# Minibinder design against a Holliday junction resolvase from Sphingomonas ginsenosidivorax

Target sequence: MSGTPIQAGDAGEDLTRRLLDQCDVSWFFVEQDRATKSTRLRALGAKRVDLVVAFQGTSLLLDSKCQHPSKRAPDGSLTFGLERTEIARLEATAKEFGLPLAVIFWDRGVQSATYVIEYLDRLDREVEIAGKPGLAACFERHETCDVMLFD

Starting binder sequence: SEEEERAEIAKRLMLQSFTLQRVFPRPRGFTEDALRALRDAIERFASPDAERSQAEARAYLRSRPDLTPEAAERAADMFSRMNDNALRLM

Modelled complex:
Amino acid sequence: MSGTPIQAGDAGEDLTRRLLDQCDVSWFFVEQDRATKSTRLRALGAKRVDLVVAFQGTSLLLDSKCQHPSKRAPDGSLTFGLERTEIARLEATAKEFGLPLAVIFWDRGVQSATYVIEYLDRLDREVEIAGKPGLAACFERHETCDVMLFD
Amino acid sequence: SEEEERAEIAKRLMLQSFTLQRVFPRPRGFTEDALRALRDAIERFASPDAERSQAEARAYLRSRPDLTPEAAERAADMFSRMNDNALRLM
């Protein structure tokens, strides 16, 4: 009997918080309640990220995803996707706040804590995932990082 | 051996930190060459012996012909911070 899978949203956020703490990165969660989003951000169609993070006096916006990759190469490389509309919404947020924005993808296809992370504007949005025309391939040939988490 | 196991754990924790920390905005002189050199230093010198590891990594990074002195020092400082953090976790 396999272990009980953690809910995708909870697993990604929990893993991200624990990783950030272990890597000595400052963070706080962005409130997601509907009442806490400004009228301007709604009009822009901007998507709130999960976290604001900082390291050595520089900051970035960080969004966390937990999904099954489209493929896994023998070297552990992963391919993940984001909807093109979501990419546009995240870009609007990065532009409005004038901060770099990264996405961290946790691999739901393995039991270990494995992720890839990269800037939104460095994702290969010109590659489409076959059979999913609204979804751009975001990571291909990136190294995986298996995480050792301590209590 | 226990020492070899601890060195491997330190290396994995430092590589894990490297993978995350490299995404943050970087000052002048912290190029792709500096990131590659930093990763190489982690692979070569990560260990629980902080004084030796950090001194050896700094000497190595200073010797890199593809790094400016400023980039070498920033990479060495980052190595030291990652090494200290890894030991704190261990």

All structures and changes in binding described here came from computation, not from experiment.

## Binder helix 1 and the target's hydrophobic surface

The first mutant, R26→E, was a far poorer predicted binder than the starting sequence, which remained the parent sequence. Binder R26, late in helix 1, had sat near the like-charged target R122, so a glutamate might have been expected to help. Instead, the mutant could not be placed reliably on the target, a result that the original contact did not explain.

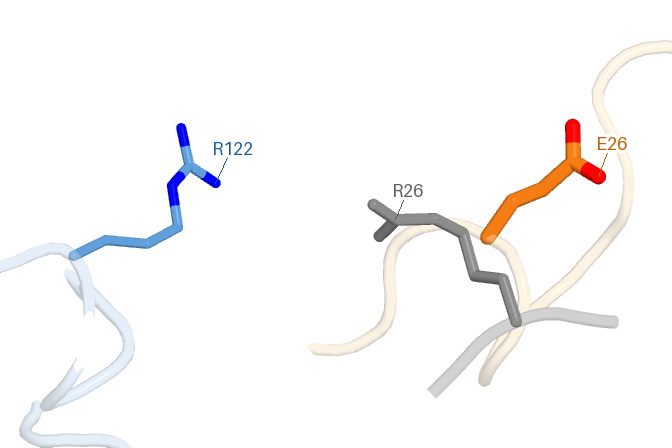
Binder R26→E beside target R122, with the old side chain in gray, the new one in orange and target residues in blue. Dashes in these pictures mark polar contacts in a single prediction; the description keeps to bonds found in a majority of the models.

For F24→Y/L89→F, the predicted effect was strongly negative, and the pair was dropped. Binder F24 had nestled among target V25, V53, A54, F55 and L60, while binder L89, in helix 4, had rested on target Q22. No dependable binding mode emerged. A tyrosine hydroxyl may have been hard to accommodate in such nonpolar surroundings, although the two mutations could not be separated.

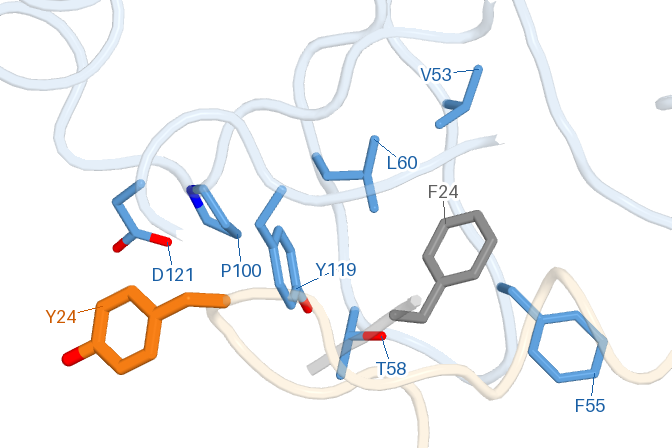
F24→Y, overlaid on the parent sequence's pose, with target V53, F55, T58 and L60.

L20→E gave a much poorer predicted binder and was not kept. The binder's leucine, in helix 1, had lain against L19, L20 and C23 of the target, and with glutamate there the complex had no well-defined arrangement. Burying a carboxylate away from water is costly, and these target side chains probably offered nothing to compensate.

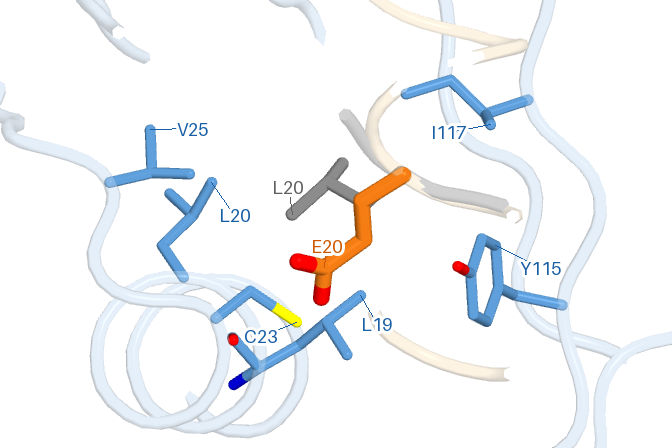
Binder L20→E, overlaid on the parent sequence's pose, with target L19, L20 and C23.

The predicted effect of F24→Y/L89→E was also sharply negative, leaving the parent sequence unchanged. Binder position 89, beside target Q22, now carried an acid, and again no trustworthy pose was found. Two very different residues at 89 had given the same outcome, which cast suspicion on the shared tyrosine, but F24→Y was never tested alone.

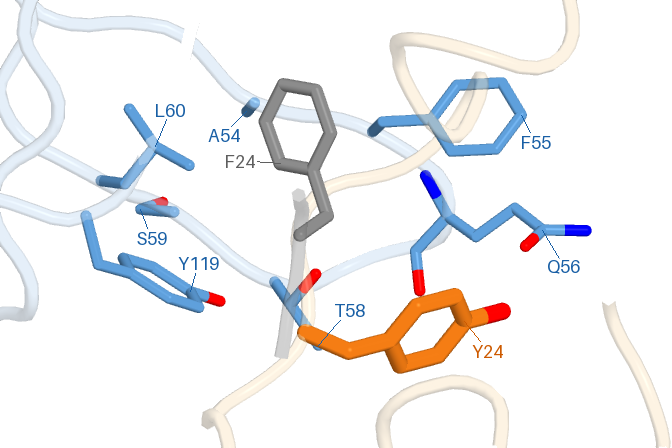
F24→Y from the F24→Y/L89→E mutant, overlaid on the parent sequence's pose, with target A54, F55 and L60.

## Binder helix 4 and the end of helix 1

R28→L/N85→R was a better predicted binder and became the parent sequence. In binder helix 4, N85 had hydrogen-bonded to the backbone of target Q22. The longer arginine bonded to the backbones of both D21 and Q22 and lay against the acidic D24. Binder R28 had made no lasting contact, and leucine only grazed target Q56 and T58. Elsewhere, binder R22 gained a salt bridge with target E118, and binder R39 met target H142. R85 looked the likelier contributor, though neither mutation was isolated.

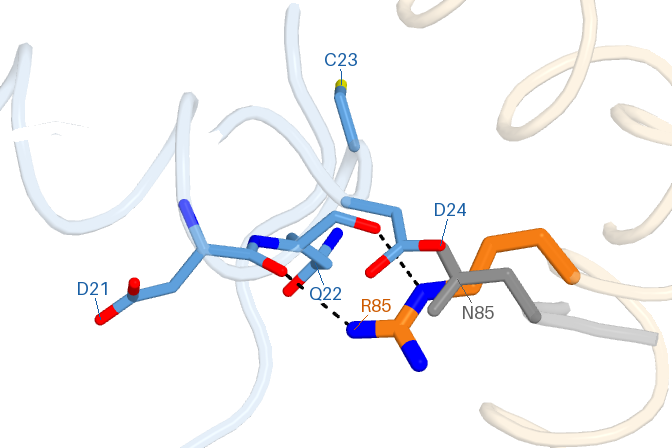
Binder N85→R with target D21, Q22, C23 and D24.

With L20→A/R81→Q, the predicted effect was negative, and neither mutation was retained. Alanine still touched target L19 and C23 and kept the backbone hydrogen bond to target Y115, but no longer reached target L20. Binder Q81 formed a hydrogen bond with target Q56, which the arginine had only brushed, while binder R39 lost target H142. Thinner hydrophobic packing at position 20 may have outweighed the new polar bond.

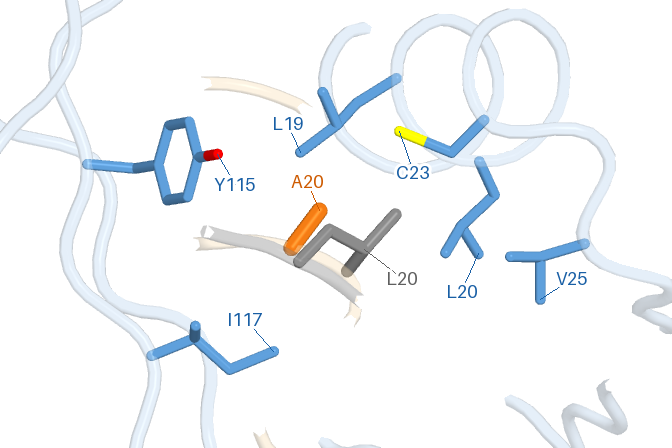
Binder L20→A with target L19, L20, C23 and Y115.

P27→Y/L28→Y made a far poorer predicted binder and was set aside. At the end of binder helix 1, P27 had rested on target T58, and L28 had skimmed target Q56 and T58. The mutant yielded no credible pose. Adjacent aromatic rings may have crowded this edge, but the earlier light contacts gave little basis for an explanation.

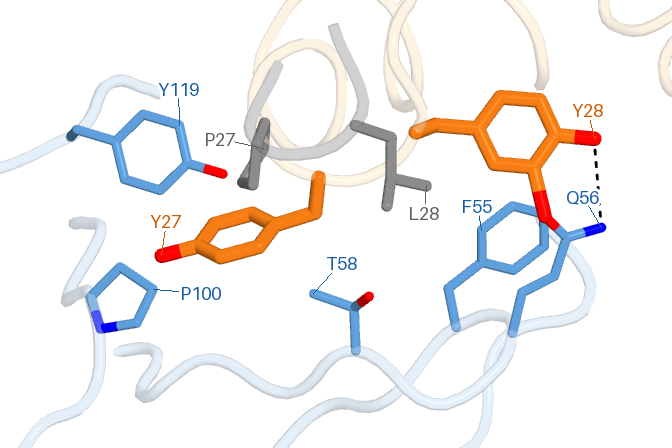
Binder P27→Y/L28→Y near target F55, Q56, T58 and P100.

P25→L had a large positive predicted effect and was carried into the parent sequence. By this stage binder P25 had no persistent target contact, and leucine made only a glancing one with target F55. Farther away, binder R12 gained a hydrogen bond to the backbone of target D146. These changes seemed too small to explain the result. Proline restricts the backbone and lacks an amide hydrogen, so replacing it may have let this part of helix 1 settle into a more suitable shape.

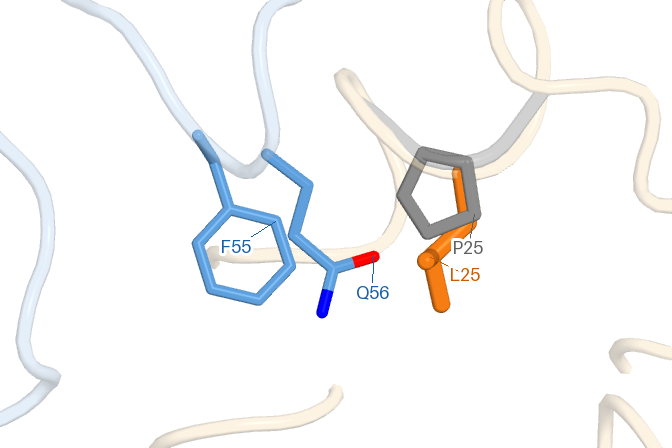
Binder P25→L beside target F55 and Q56.

## Contacts around target C23 and F55

The L20→R/E32→R mutant was a much poorer predicted binder and was discarded. R20 hydrogen-bonded to target Q22 and touched C23, but gave up the leucine's contacts with target L19, L20 and Y115. In binder helix 2, E32 had lightly touched target R122, and R32 put a like charge beside it. The binder shifted, with its F24 moving onto target L20 and C23 and its I9 and R12 leaving target M148. Both a charge at the hydrophobic site and repulsion from R122 could have contributed.

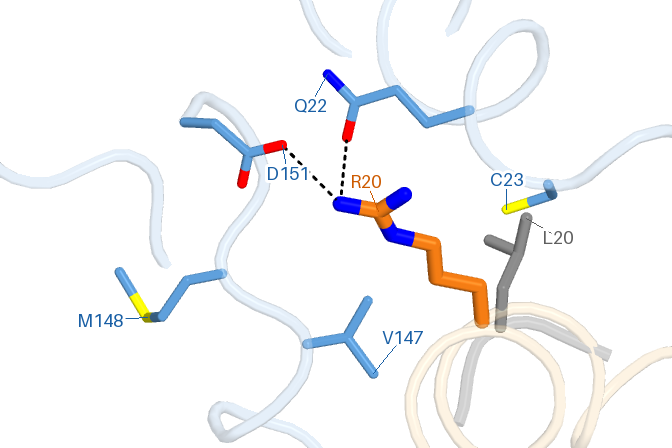
Binder L20→R near target Q22 and C23, with the parent binder overlaid on the mutant's pose.

F24→L/R81→H had a negative predicted effect, so the parent sequence stood. Leucine kept the phenylalanine's contacts with target V25, F55 and L60 but lost V53, A54 and T58. Binder H81 lay against target F55 as the arginine had, and binder L28 gained packing on target F55 and Q56. The smaller side chain at 24 probably underfilled its site, although a contribution from H81 could not be excluded.

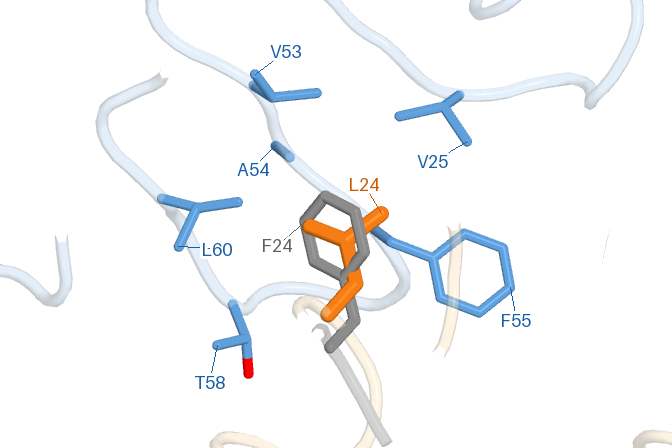
Binder F24→L among target V25, V53, A54, F55, T58 and L60.

S17→F/P27→R produced a better predicted binder, which was adopted as the parent sequence. Binder S17 had scarcely reached target C23, whereas phenylalanine covered both Q22 and C23. Arginine kept the proline's contact with target T58 and extended to P100 and Y119. Binder L13 and Q16 gained packing on target M148, and Q16 bonded to target Q22, though it left target L19 and binder R12 lost its bond to target D146. Both larger side chains covered more surface, and either could have driven the gain.

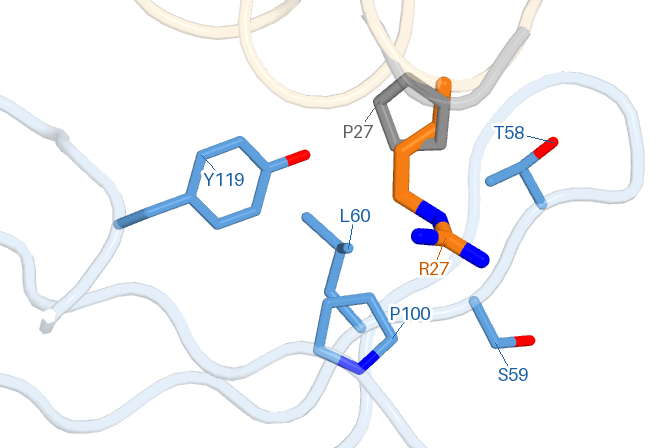
Binder P27→R with target T58, L60, P100 and Y119.

For Q21→I the predicted effect was negative, and glutamine was retained. Binder Q21 had both leaned on target F55 and hydrogen-bonded to the backbone of target C23. Isoleucine preserved the packing, but its side chain could not make the bond. Binder Q16 and F17 also lost their contacts with target Q22. This position appeared to need a polar tip as well as a surface for packing.

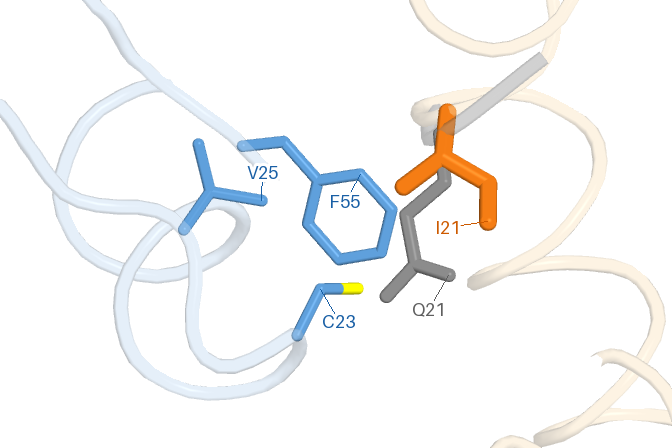
Binder Q21→I with target C23, V25 and F55.

## Contacts around target Q22 and Y119

L89→Y was a poorer predicted binder and was not carried forward. The binder's tyrosine kept the leucine's packing on target Q22, added a hydrogen bond to its backbone and reached target F150. However, binder Q16 lost its hydrogen bond to target Q22 and its packing on M148, and binder L20 parted from target I117. The local gains may have come at the expense of the fit of helix 1.

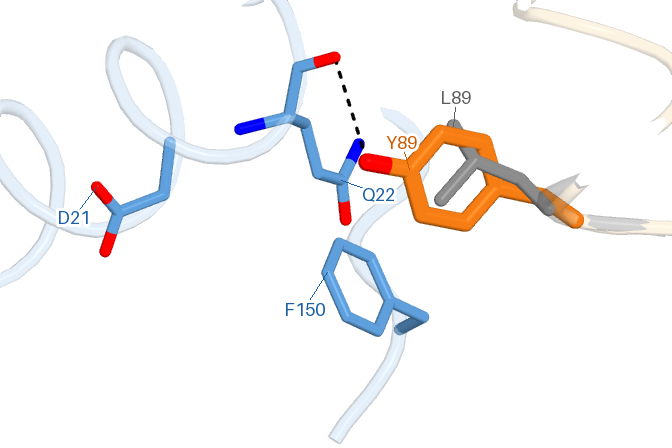
Binder L89→Y with target D21, Q22 and F150.

The predicted effect of L20→W/R27→W was strongly negative, and the parent sequence was kept. Binder W20 reached target V25 but lost L19 and I117, while binder W27 stayed on target T58 and P100 but lost Y119. The hydrogen bonds from binder Q16 to target Q22 and from binder Q21 to target C23 also disappeared. One or both bulky rings probably kept the helix from seating closely.

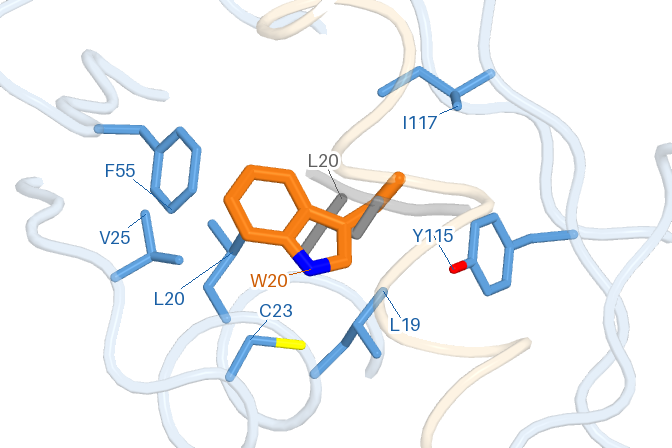
Binder L20→W among target L19, L20, C23, V25, Y115 and I117.

R27→E/R85→N gave a poorer predicted binder and was rejected. Binder E27 retained the arginine's packing partners and added contact with target L60 and a hydrogen bond to target Y119. Binder N85, however, only brushed target D24, where R85 had formed a salt bridge alongside its bonds to the backbones of target D21 and Q22. This loss was the likelier cause, consistent with the earlier gain when R85 was introduced, though both comparisons involved a second mutation.

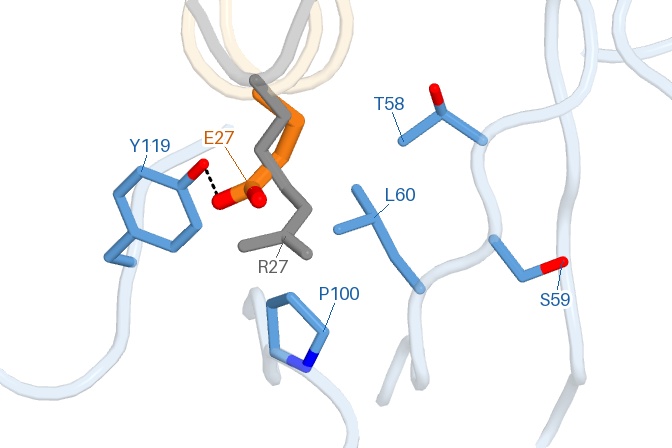
Binder R27→E with target T58, L60, P100 and Y119.

R6→T/Q16→M had a negative predicted effect and did not replace the parent sequence. Neither residue at binder position 6 made sustained contact with the target. Binder M16 packed against target L19, Q22, C23, C145 and V147, but lacked the glutamine's hydrogen bonds to target Q22 and the M148 backbone. The salt bridges from binder R22 and R85 were also lost. Added nonpolar contact apparently did not make up for the missing polar interactions.

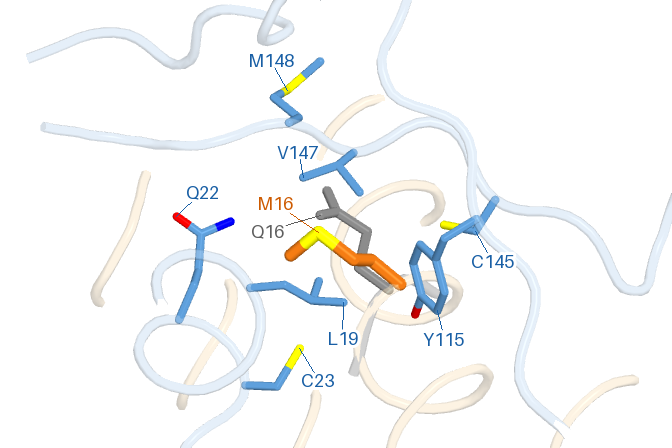
Binder Q16→M with target L19, Q22, C145, V147 and M148.

## The interface as a whole

The best design combined S17→F/P25→L/P27→R/R28→L/N85→R. It was a far better predicted binder than the starting sequence, and its interface was modelled with confidence.

Final binder sequence: SEEEERAEIAKRLMLQFFTLQRVFLRRLGFTEDALRALRDAIERFASPDAERSQAEARAYLRSRPDLTPEAAERAADMFSRMNDRALRLM

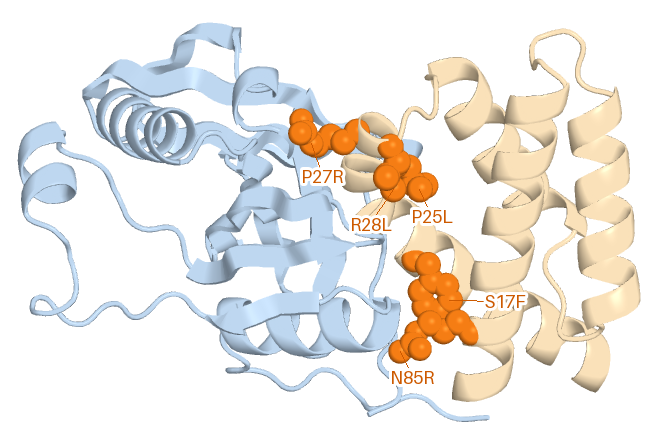
The final complex, with the target in pale blue, the binder in pale orange and side chains that differ from the start as orange spheres.

The predictions favored a hydrophobic center on binder helix 1, with leucine at 20 against target L19, L20, C23 and I117, and phenylalanine at 24 against target V25, V53, F55 and L60. Binder I9 and L13 extended the nonpolar contact to target M148 and F150. Around this center, the preferred side chains were those able to make hydrogen bonds: glutamine at 16 and 21, and arginine at 85, which reached the target backbone and D24. Binder R22 and R26 both paired with target E118 in the final model. Leucine in place of proline at 25 was the clearest single gain, while F17 and R27 were favored as a pair.

The predictions argued against glutamate at binder positions 20 and 26, isoleucine at 21 and tyrosine at 89. Less directly, from paired mutations, they disfavored smaller, bulkier or basic residues at 20, tyrosine or leucine at 24, methionine at 16 and aromatic rings at 27 and 28. Overall, they favored closely fitted hydrophobic side chains at the center, with the surrounding hydrogen bonds and salt bridges left intact.